# Fitting an antibody to a charged face of a winged helix-turn-helix domain

A surface that mixes acidic and basic side chains poses a chemical problem: a charge that attracts one residue may repel its neighbour, and polar groups that lose their water need new partners. The site here, on a winged helix-turn-helix domain-containing protein from Nocardioides, has this mixture alongside a few aromatic and aliphatic side chains.

The target sequence: MWEVQDVRLDPSTRRVWRGADEVVLSRKEFDLVHALISRAGEIVTRDELMRDVWHTSFWSSSKTIDVHLGWVRRKLGDDTRRPTLITTIRGRGLRFEVSAPVHGRASV

The starting binder, an antibody Fv: VH: QVQLQQSGAELVKPGASVKISCKASGVTFTDHSINWVKQRPGKGLEWIGQIDPLDDRTNYNGKFKGKATLTADKSSSTAYMQLSSLSSEDSAVYFCARSPVSLGSGIFDYWGQGTSVTVSS VL: DIQMTQTTSSLSASLGDRVTISCRASQDIYNQLNWYQQKPDGTVKLLIYYASDLQSGVPSRFSGSGSGTDYSLTISNLEQEDIATYFCQQRYSTPRTFGGGTKLEIK

Folding the sequences together gives this model.
Amino acid sequence: MWEVQDVRLDPSTRRVWRGADEVVLSRKEFDLVHALISRAGEIVTRDELMRDVWHTSFWSSSKTIDVHLGWVRRKLGDDTRRPTLITTIRGRGLRFEVSAPVHGRASV
Amino acid sequence: QVQLQQSGAELVKPGASVKISCKASGVTFTDHSINWVKQRPGKGLEWIGQIDPLDDRTNYNGKFKGKATLTADKSSSTAYMQLSSLSSEDSAVYFCARSPVSLGSGIFDYWGQGTSVTVSS
Amino acid sequence: DIQMTQTTSSLSASLGDRVTISCRASQDIYNQLNWYQQKPDGTVKLLIYYASDLQSGVPSRFSGSGSGTDYSLTISNLEQEDIATYFCQQRYSTPRTFGGGTKLEIK
């Protein structure tokens, strides 16, 4: 069982929760969240995700990752513009955040 | 080719600190994380932690929090590990190892030669 | 922490033999398992990652297998240069953890 922020994921039952609410993920969406939350706080590369979730070392595009990330963010209630759960690290990969990033308040 | 060259053996007193270096060559320093591993005779291998030199983000084995401090210097392509408050249990060979972006975190494709640390009273 | 167990601490075999080294994880690690070779001089090399993927430059007589909690490294047609200690390591979670090692000797 993984628990990071208010997300819980049980790999043995393939069940996921955001707070008290169970979230139903597709097989690939679950595998994506699983690969990220099990390495929370670390950058997981697009190559790693294609291997771990799509089981391929040969790929010309990782757009399927971005599509599934979009679906995962909506289902987990993560903000696609200012995410607090799963962030994109440009040029490197994705990271499940161990704590929500503090977004600066607009001042004056 | 990729090489990780570590600093030489250290003989230190209990309670002191030591800083071990790991210089990477033949690779872009920011295209991998640097990991540190402890080996005591007959005790196997223990992962200490990692540092990503792109943003200096670290992740430590909780057993080594407060014992080890990981830093990196991009300009010299060198990672460092400082061990503090040394005791006899810290006597070991310490390796650096890289996890390249292409393979992923926690996969150590190239290792340094090891640095022996001996803590003597 | 995930415990990695190599129950065989040393192994003796003849040149040309096929040997298998076992590794068990304390929980499912979803094939996130690597194998390393440490030569007598202390140098360490990656052999296998993702349980079965052969690292570039490693001879094809090395192979990895397993899933769940049980994993194996197989060396076919044993050669003199294969005298070493072999460690499994999980990358599923932090802290990364290693098996206790299996020392291979050629009789």

Binder residues are marked VH or VL and numbered sequentially along each chain, not by an antibody convention. All structures and binding outcomes here are computed, and none has been checked by experiment. Each mutant is made from the best design so far and compared with it, and its mutations carry forward only if predicted binding improves.

## Mutant 1

Does VH Ser105 to Gly make the antibody bind better in the model?

No, predicted binding is far worse. The serine hydrogen-bonds to target Glu42, whereas the glycine mutant cannot be placed reliably on the target. The hydroxyl may help anchor CDR-H3, and glycine may also loosen the loop.

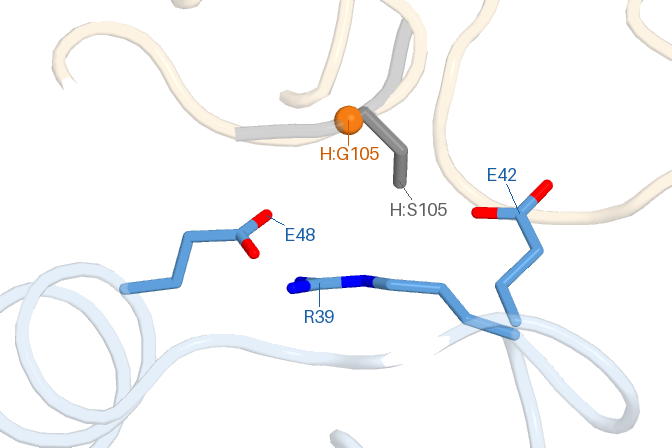
VH Ser105 to Gly, with the old side chain in gray, the new in orange, and target Arg39, Glu42 and Glu48 in blue. Throughout, dashed lines are the polar contacts of just the one model drawn; the text counts only contacts that most of the models share.

## Mutant 2

What is the expected affinity change for VH Leu54 to Phe?

None to speak of, so leucine stays. Both side chains rest against target Arg92 from CDR-H2. The aromatic ring finds no additional partner, which may be why its extra size brings nothing.

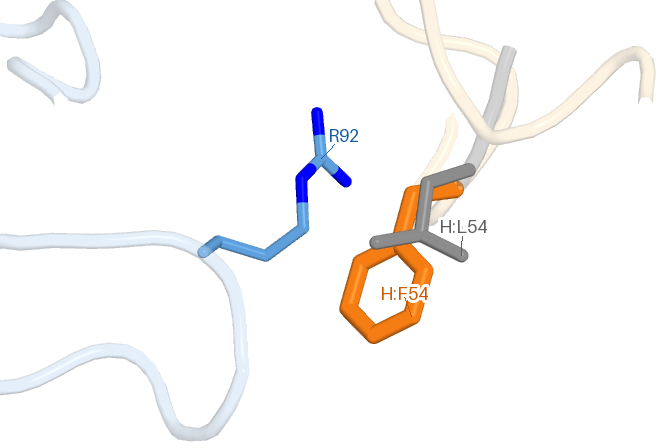
VH Leu54 to Phe beside target Arg92.

## Mutant 3

How is predicted binding affected by VH Asn59 to Gly together with VH Ser105 to Thr?

It isn't, really, and neither mutation is kept. In CDR-H2, glycine gives up the asparagine's hydrogen bond to target Glu42. Threonine preserves the serine's bond to that glutamate and also presses against it. VH Gln50 gains a hydrogen bond to the same residue, possibly offsetting the loss.

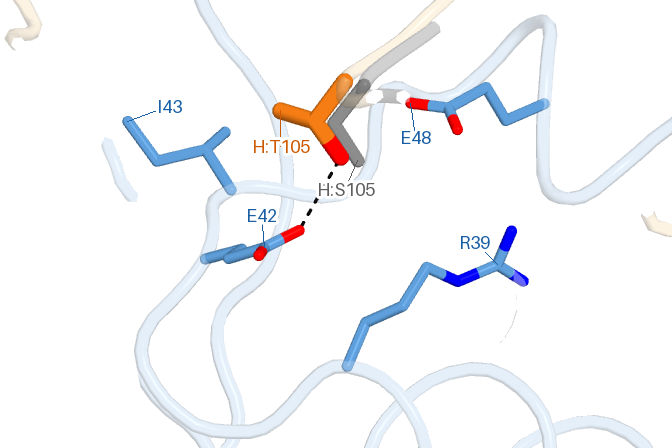
VH Ser105 to Thr with target Arg39, Glu42, Ile43 and Glu48.

## Mutant 4

If we change VH Asp55 to Asn, do we lose predicted affinity?

Yes, it falls sharply, and no dependable binding arrangement emerges. This CDR-H2 aspartate only grazes target Arg95, so direct contact does not explain so large a loss. Asparagine is similar in size but neutral, which suggests that the negative charge matters, perhaps through longer-range attraction.

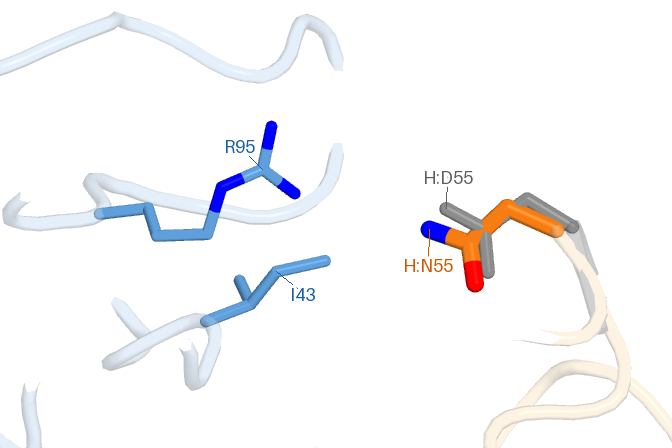
VH Asp55 to Asn, laid onto the earlier design's pose, with target Ile43 and Arg95.

## Mutant 5

Do VL Gln32 to Lys and VL Arg96 to Lys together improve predicted binding?

Yes, it goes up, and both enter the best design so far. In CDR-L1, the glutamine's hydrogen bond to target Asp52 becomes a salt bridge. In CDR-L3, lysine preserves the arginine's salt bridge to target Glu42.

Elsewhere, VH Arg57 gains packing against target Arg95 and a salt bridge to target Glu97, VH Val101 meets target Arg92, and VL Tyr30 leaves target Pro11. The new charge pair in CDR-L1 is a plausible contributor, but neither mutation is tested alone.

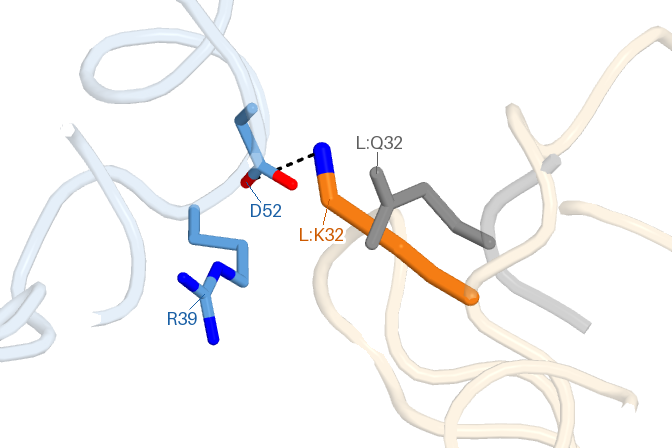
VL Gln32 to Lys with target Arg39 and Asp52.

## Mutant 6

What affinity change is expected from VL Ser93 to Gly?

An increase, so glycine carries forward. The CDR-L3 serine lies against target Trp2, while glycine only brushes target Trp2 and Ser38. VH Gln50 gains packing against target Glu42, and VH Ser105 loses a hydrogen bond to target Arg39. These contacts do not readily explain the gain; glycine's backbone freedom may let the loop settle better.

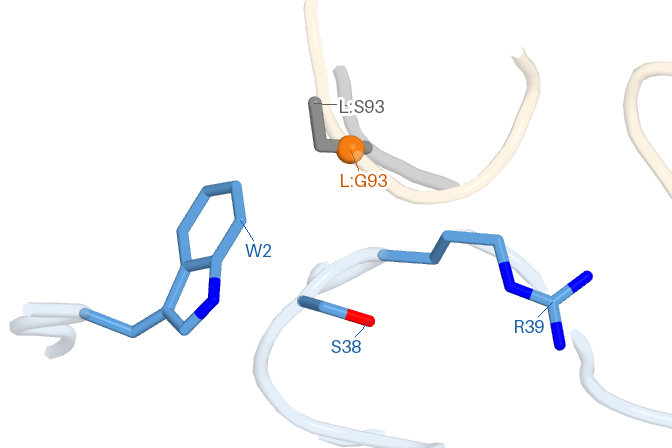
VL Ser93 to Gly near target Trp2, Ser38 and Arg39.

## Mutant 7

How does VH Leu54 to Ile affect modelled binding?

Positively, and this becomes the best design so far. Isoleucine keeps leucine's contact with target Arg92 and also reaches target Ile89, while VL Tyr50 gains a hydrogen bond to target Asp52. Since phenylalanine makes no real difference here, shape seems more useful than bulk: branching near the backbone may suit this patch.

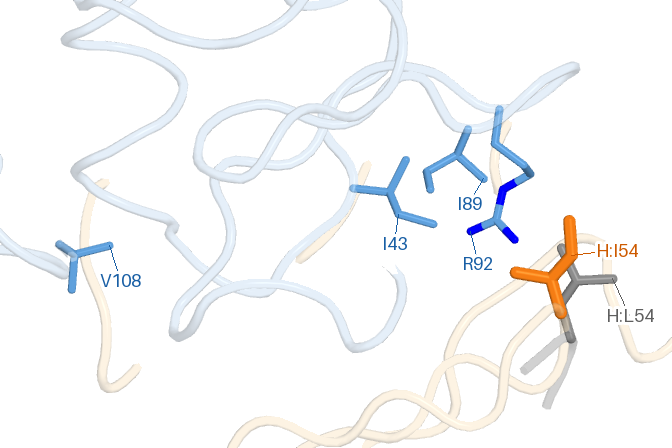
VH Leu54 to Ile among target Ile43, Ile89, Arg92 and Val108.

## Mutant 8

If we combine VH Thr30 to Asp, VH Leu103 to Ile and VL Lys96 to Pro, do we lose predicted affinity?

Yes, it drops steeply. In CDR-H1, the threonine's backbone hydrogen bond to target Arg92 dwindles to a faint contact with aspartate in its place. Either residue at VH 103 merely skims target Glu48. Proline removes the lysine's salt bridge to target Glu42, and VH Ser105 also loses its hold on that glutamate. Stripping a carboxylate of partners is probably costly, though the blame cannot be assigned to one mutation.

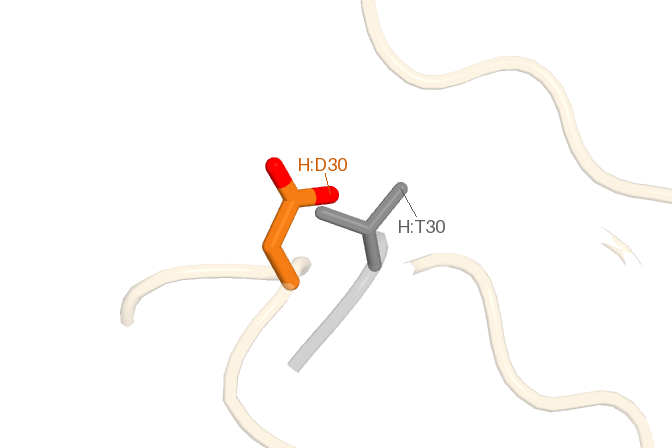
VH Thr30 to Asp, with no target residue close enough to be drawn.

## Mutant 9

Does VL Tyr92 to Asn make the modelled antibody bind better?

No, predicted binding is much worse. This CDR-L3 tyrosine hydrogen-bonds to target Trp2 and His34 and nestles against both, as well as target Ser38. Asparagine retains only the backbone hydrogen bond to that serine. A short amide apparently cannot replace a ring and hydroxyl on this aromatic patch, despite new contacts from VH Arg57 to target Ser99 and Pro101.

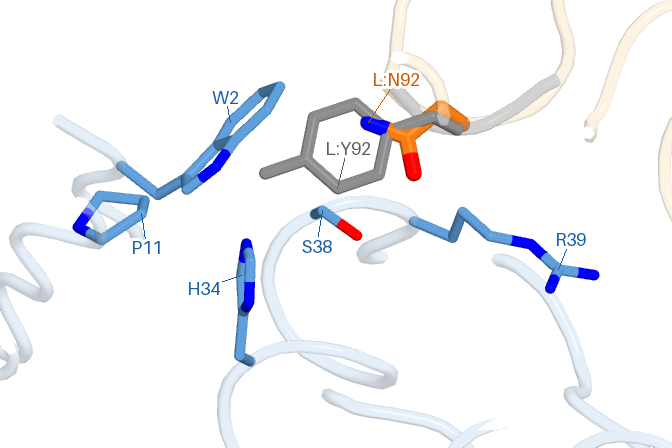
VL Tyr92 to Asn with target Trp2, Pro11, His34, Ser38 and Arg39.

## Mutant 10

What is the expected affinity change for VH Arg57 to Asp?

A large decrease. The CDR-H2 arginine lies against target Arg95, despite their like charges, and forms a salt bridge with target Glu97. With aspartate, the model settles on no trustworthy complex. An acid might seem a good match for the target arginine, but it may be repelled by the nearby glutamate.

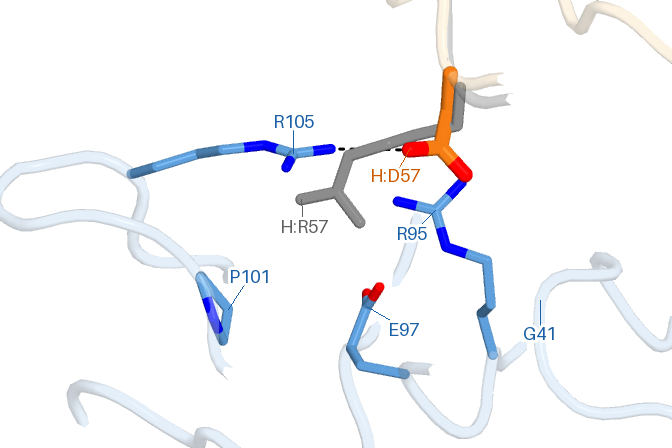
VH Arg57 to Asp with target Gly41, Arg95, Glu97, Pro101 and Arg105.

## Mutant 11

How is predicted binding affected by VL Asp53 to Gly plus VL Lys96 to Arg?

Very negatively. Glycine abolishes the CDR-L2 aspartate's salt bridge to target Arg51, while arginine keeps the lysine's bridge to target Glu42. VL Tyr50 trades its hydrogen bond to target Asp52 for one to target Arg51, and VL Lys32 approaches the like charge of target Arg39. The missing bridge is a likely cause, but the mutations are not separated.

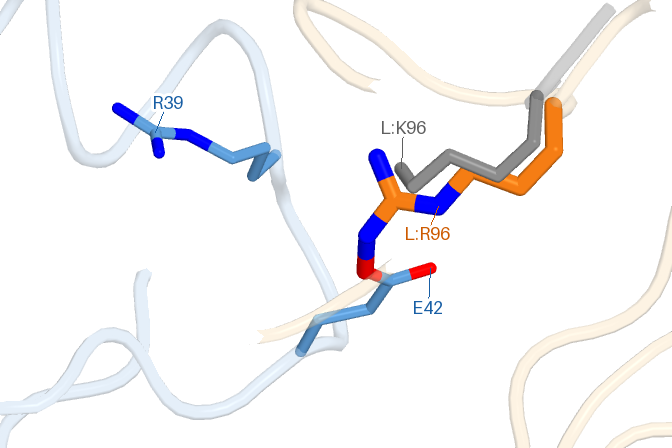
VL Lys96 to Arg beside target Arg39 and Glu42.

## Mutant 12

If we change VH Arg57 to Val, do we lose predicted affinity?

No, it holds about level, though without a gain the mutant is set aside. Valine still leans on target Arg95, shedding both the charge repulsion there and the salt bridge to target Glu97. Those changes may roughly cancel.

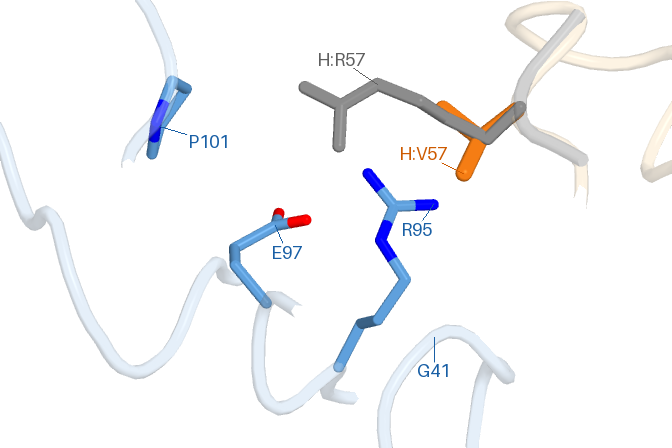
VH Arg57 to Val with target Gly41, Arg95, Glu97 and Pro101.

## Mutant 13

Does VH Arg57 to Gln strengthen predicted binding?

No, it stays about the same, and arginine remains. Glutamine lacks the bridge to target Glu97 but keeps the packing against target Arg95 and adds a hydrogen bond to it. With arginine, valine and glutamine all tolerated, aspartate's trouble probably lies in its negative charge.

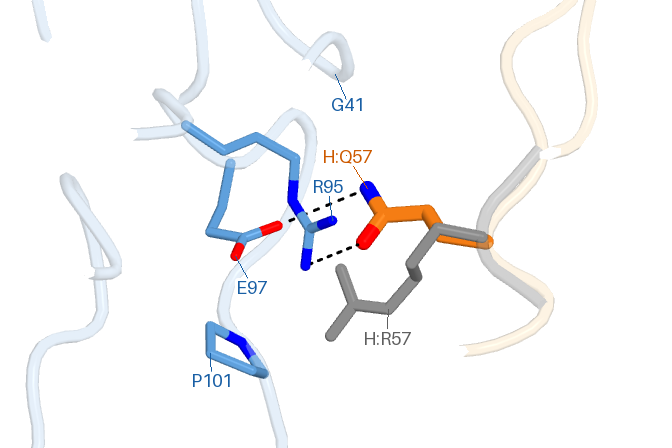
VH Arg57 to Gln with target Gly41, Arg95, Glu97 and Pro101.

## Mutant 14

What affinity change is expected from VH Asp55 to Trp, VH Val101 to Tyr and VL Gly93 to Met together?

A large decrease. In the best design so far, VH Asp55 forms a salt bridge with target Arg95, VH Val101 sits against target Arg92, and VL Gly93 lightly touches target Trp2 and Ser38. The mutant has no reliable placement from which to read new contacts. Losing the acid would fit the earlier asparagine result, but any of these bulkier residues could also crowd the interface.

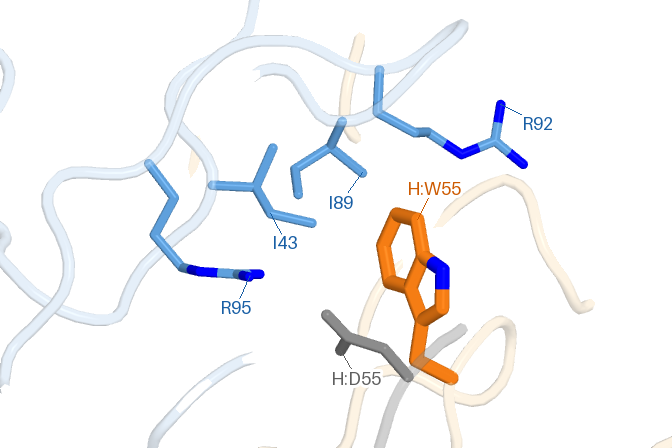
VH Asp55 to Trp with target Ile43, Ile89, Arg92 and Arg95.

## Mutant 15

How is computed binding affected by VL Arg91 to His?

Hardly at all, so arginine stays. This CDR-L3 arginine forms a salt bridge with target Glu48 but lies near the positive target Arg39. Histidine loses the bridge and makes only glancing contact with that target arginine. Giving up an attraction and a repulsion together may leave the balance unchanged.

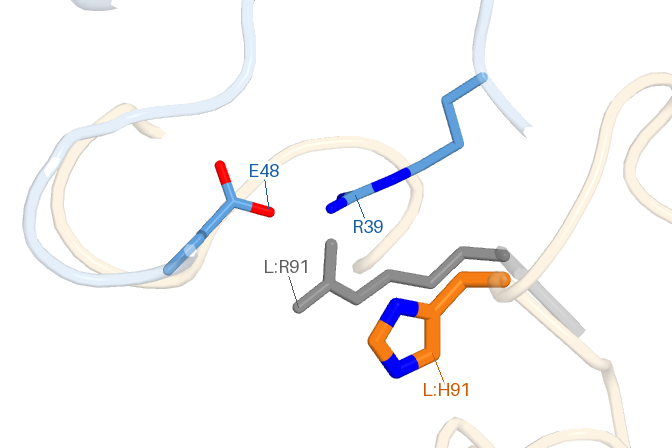
VL Arg91 to His near target Arg39 and Glu48.

## Mutant 16

If we change VH Ser105 to Glu, do we lose predicted affinity?

Yes, it falls. Serine hydrogen-bonds to target Glu42 and has a backbone hydrogen bond with target Arg39. Glutamate loses both while still pressing against target Glu42, setting acid beside acid. Taken with the glycine and threonine mutants, this suggests a preference for a small hydroxyl side chain.

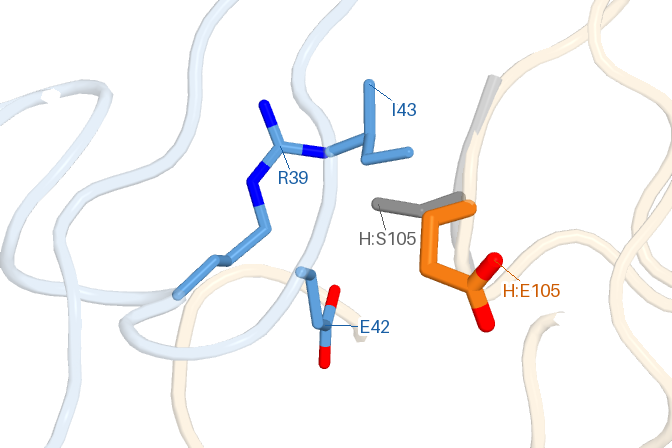
VH Ser105 to Glu with target Arg39, Glu42 and Ile43.

## Mutant 17

Do VH Arg57 to Val, VH Val101 to Tyr and VL Pro95 to Asn together improve predicted binding?

Yes, it rises, and all three join the best design so far. VH Val57 again keeps the packing against target Arg95 without the arginine's charge interactions. In CDR-H3, tyrosine retains valine's contact with target Arg92 and extends to target Ile43. Neither residue at VL 95 touches the target consistently.

Target Arg92 also changes partners, losing its salt bridge with VH Asp52 while gaining one with VH Asp31 and a hydrogen bond with VH Thr30. Since VH Val57 alone is neutral, the tyrosine's broader packing is an appealing explanation, but an effect of removing the CDR-L3 proline, or of the combination, remains possible.

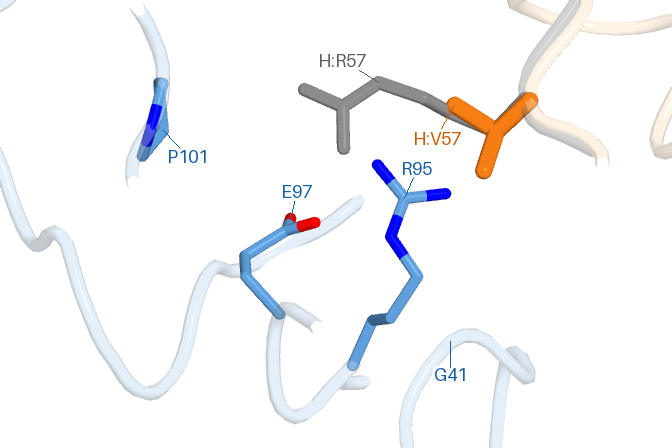
VH Arg57 to Val near target Gly41, Arg95, Glu97 and Pro101.

## Mutant 18

What is the expected affinity change for VH Val57 to Ile, VL Tyr50 to Leu and VL Arg91 to Lys together?

A decrease, so none is kept. Isoleucine preserves the packing against target Arg95, and lysine, like arginine, pairs with target Glu48 close to target Arg39. The clearest difference is in CDR-L2, where tyrosine hydrogen-bonds to target Glu48 and Asp52 and lies against target Glu48 and Arg51. Leucine scarcely reaches the last of these. That loss probably contributes, although it is not tested alone.

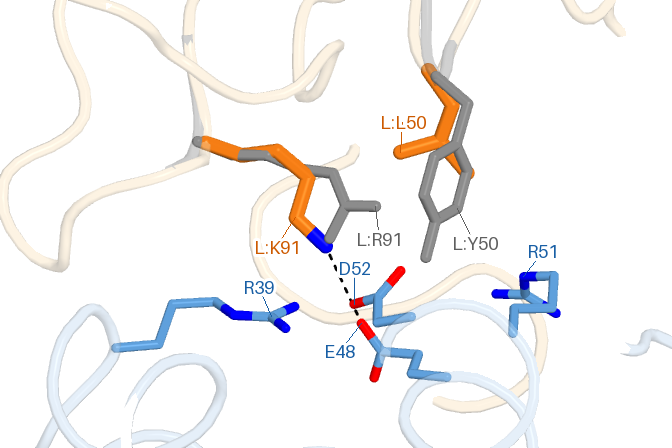
VL Tyr50 to Leu and VL Arg91 to Lys with target Arg39, Glu48, Arg51 and Asp52.

## What the predictions favor

The best design overall is mutant 17, with a confidently modelled interface and far better predicted binding than the start. It carries VH Leu54 to Ile, Arg57 to Val and Val101 to Tyr, along with VL Gln32 to Lys, Ser93 to Gly, Pro95 to Asn and Arg96 to Lys.

Its sequence: VH: QVQLQQSGAELVKPGASVKISCKASGVTFTDHSINWVKQRPGKGLEWIGQIDPIDDVTNYNGKFKGKATLTADKSSSTAYMQLSSLSSEDSAVYFCARSPYSLGSGIFDYWGQGTSVTVSS VL: DIQMTQTTSSLSASLGDRVTISCRASQDIYNKLNWYQQKPDGTVKLLIYYASDLQSGVPSRFSGSGSGTDYSLTISNLEQEDIATYFCQQRYGTNKTFGGGTKLEIK

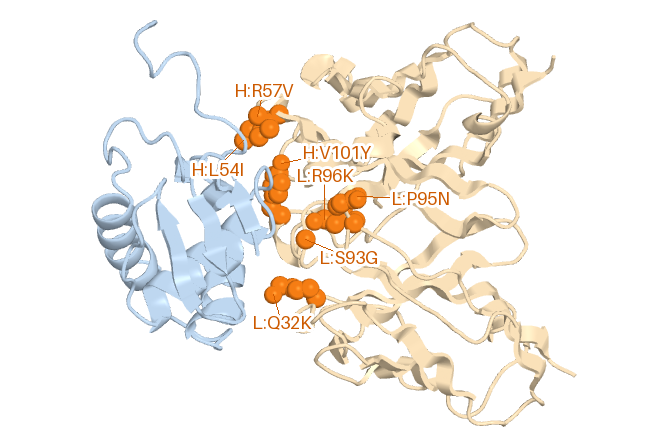
The whole final complex, with the target pale blue, the binder pale orange and side chains that differ from the start as orange spheres.

The predictions favor charges matched to their immediate neighbours. Aspartates at VH 31, VH 55 and VL 53 meet target Arg92, Arg95 and Arg51, respectively, while lysines at VL 32 and VL 96 meet target Asp52 and Glu42. That glutamate is also well served by a small hydroxyl side chain at VH 105. Where a position faces both signs, as VH 57 and VL 91 do, an uncharged residue can do about as well as arginine.

Around these charges, the models favor tyrosine at VL 92 against target Trp2 and His34. Less directly, they support tyrosines at VL 50, against target Glu48, Arg51 and Asp52, and at VH 101, against target Ile43 and Arg92. Branched isoleucine at VH 54 and minimal glycine at VL 93 each improve predicted binding as single mutations.

The changes to avoid, by these predictions, are neutralizing VH Asp55, placing an acid at VH 57 or VH 105, cutting VH Ser105 back to glycine, and trading VL Tyr92 for a short amide. Removing the charge of VL Asp53 or VL Lys96, or the phenol ring of VL Tyr50, also looks risky, though that evidence comes only from combined mutations.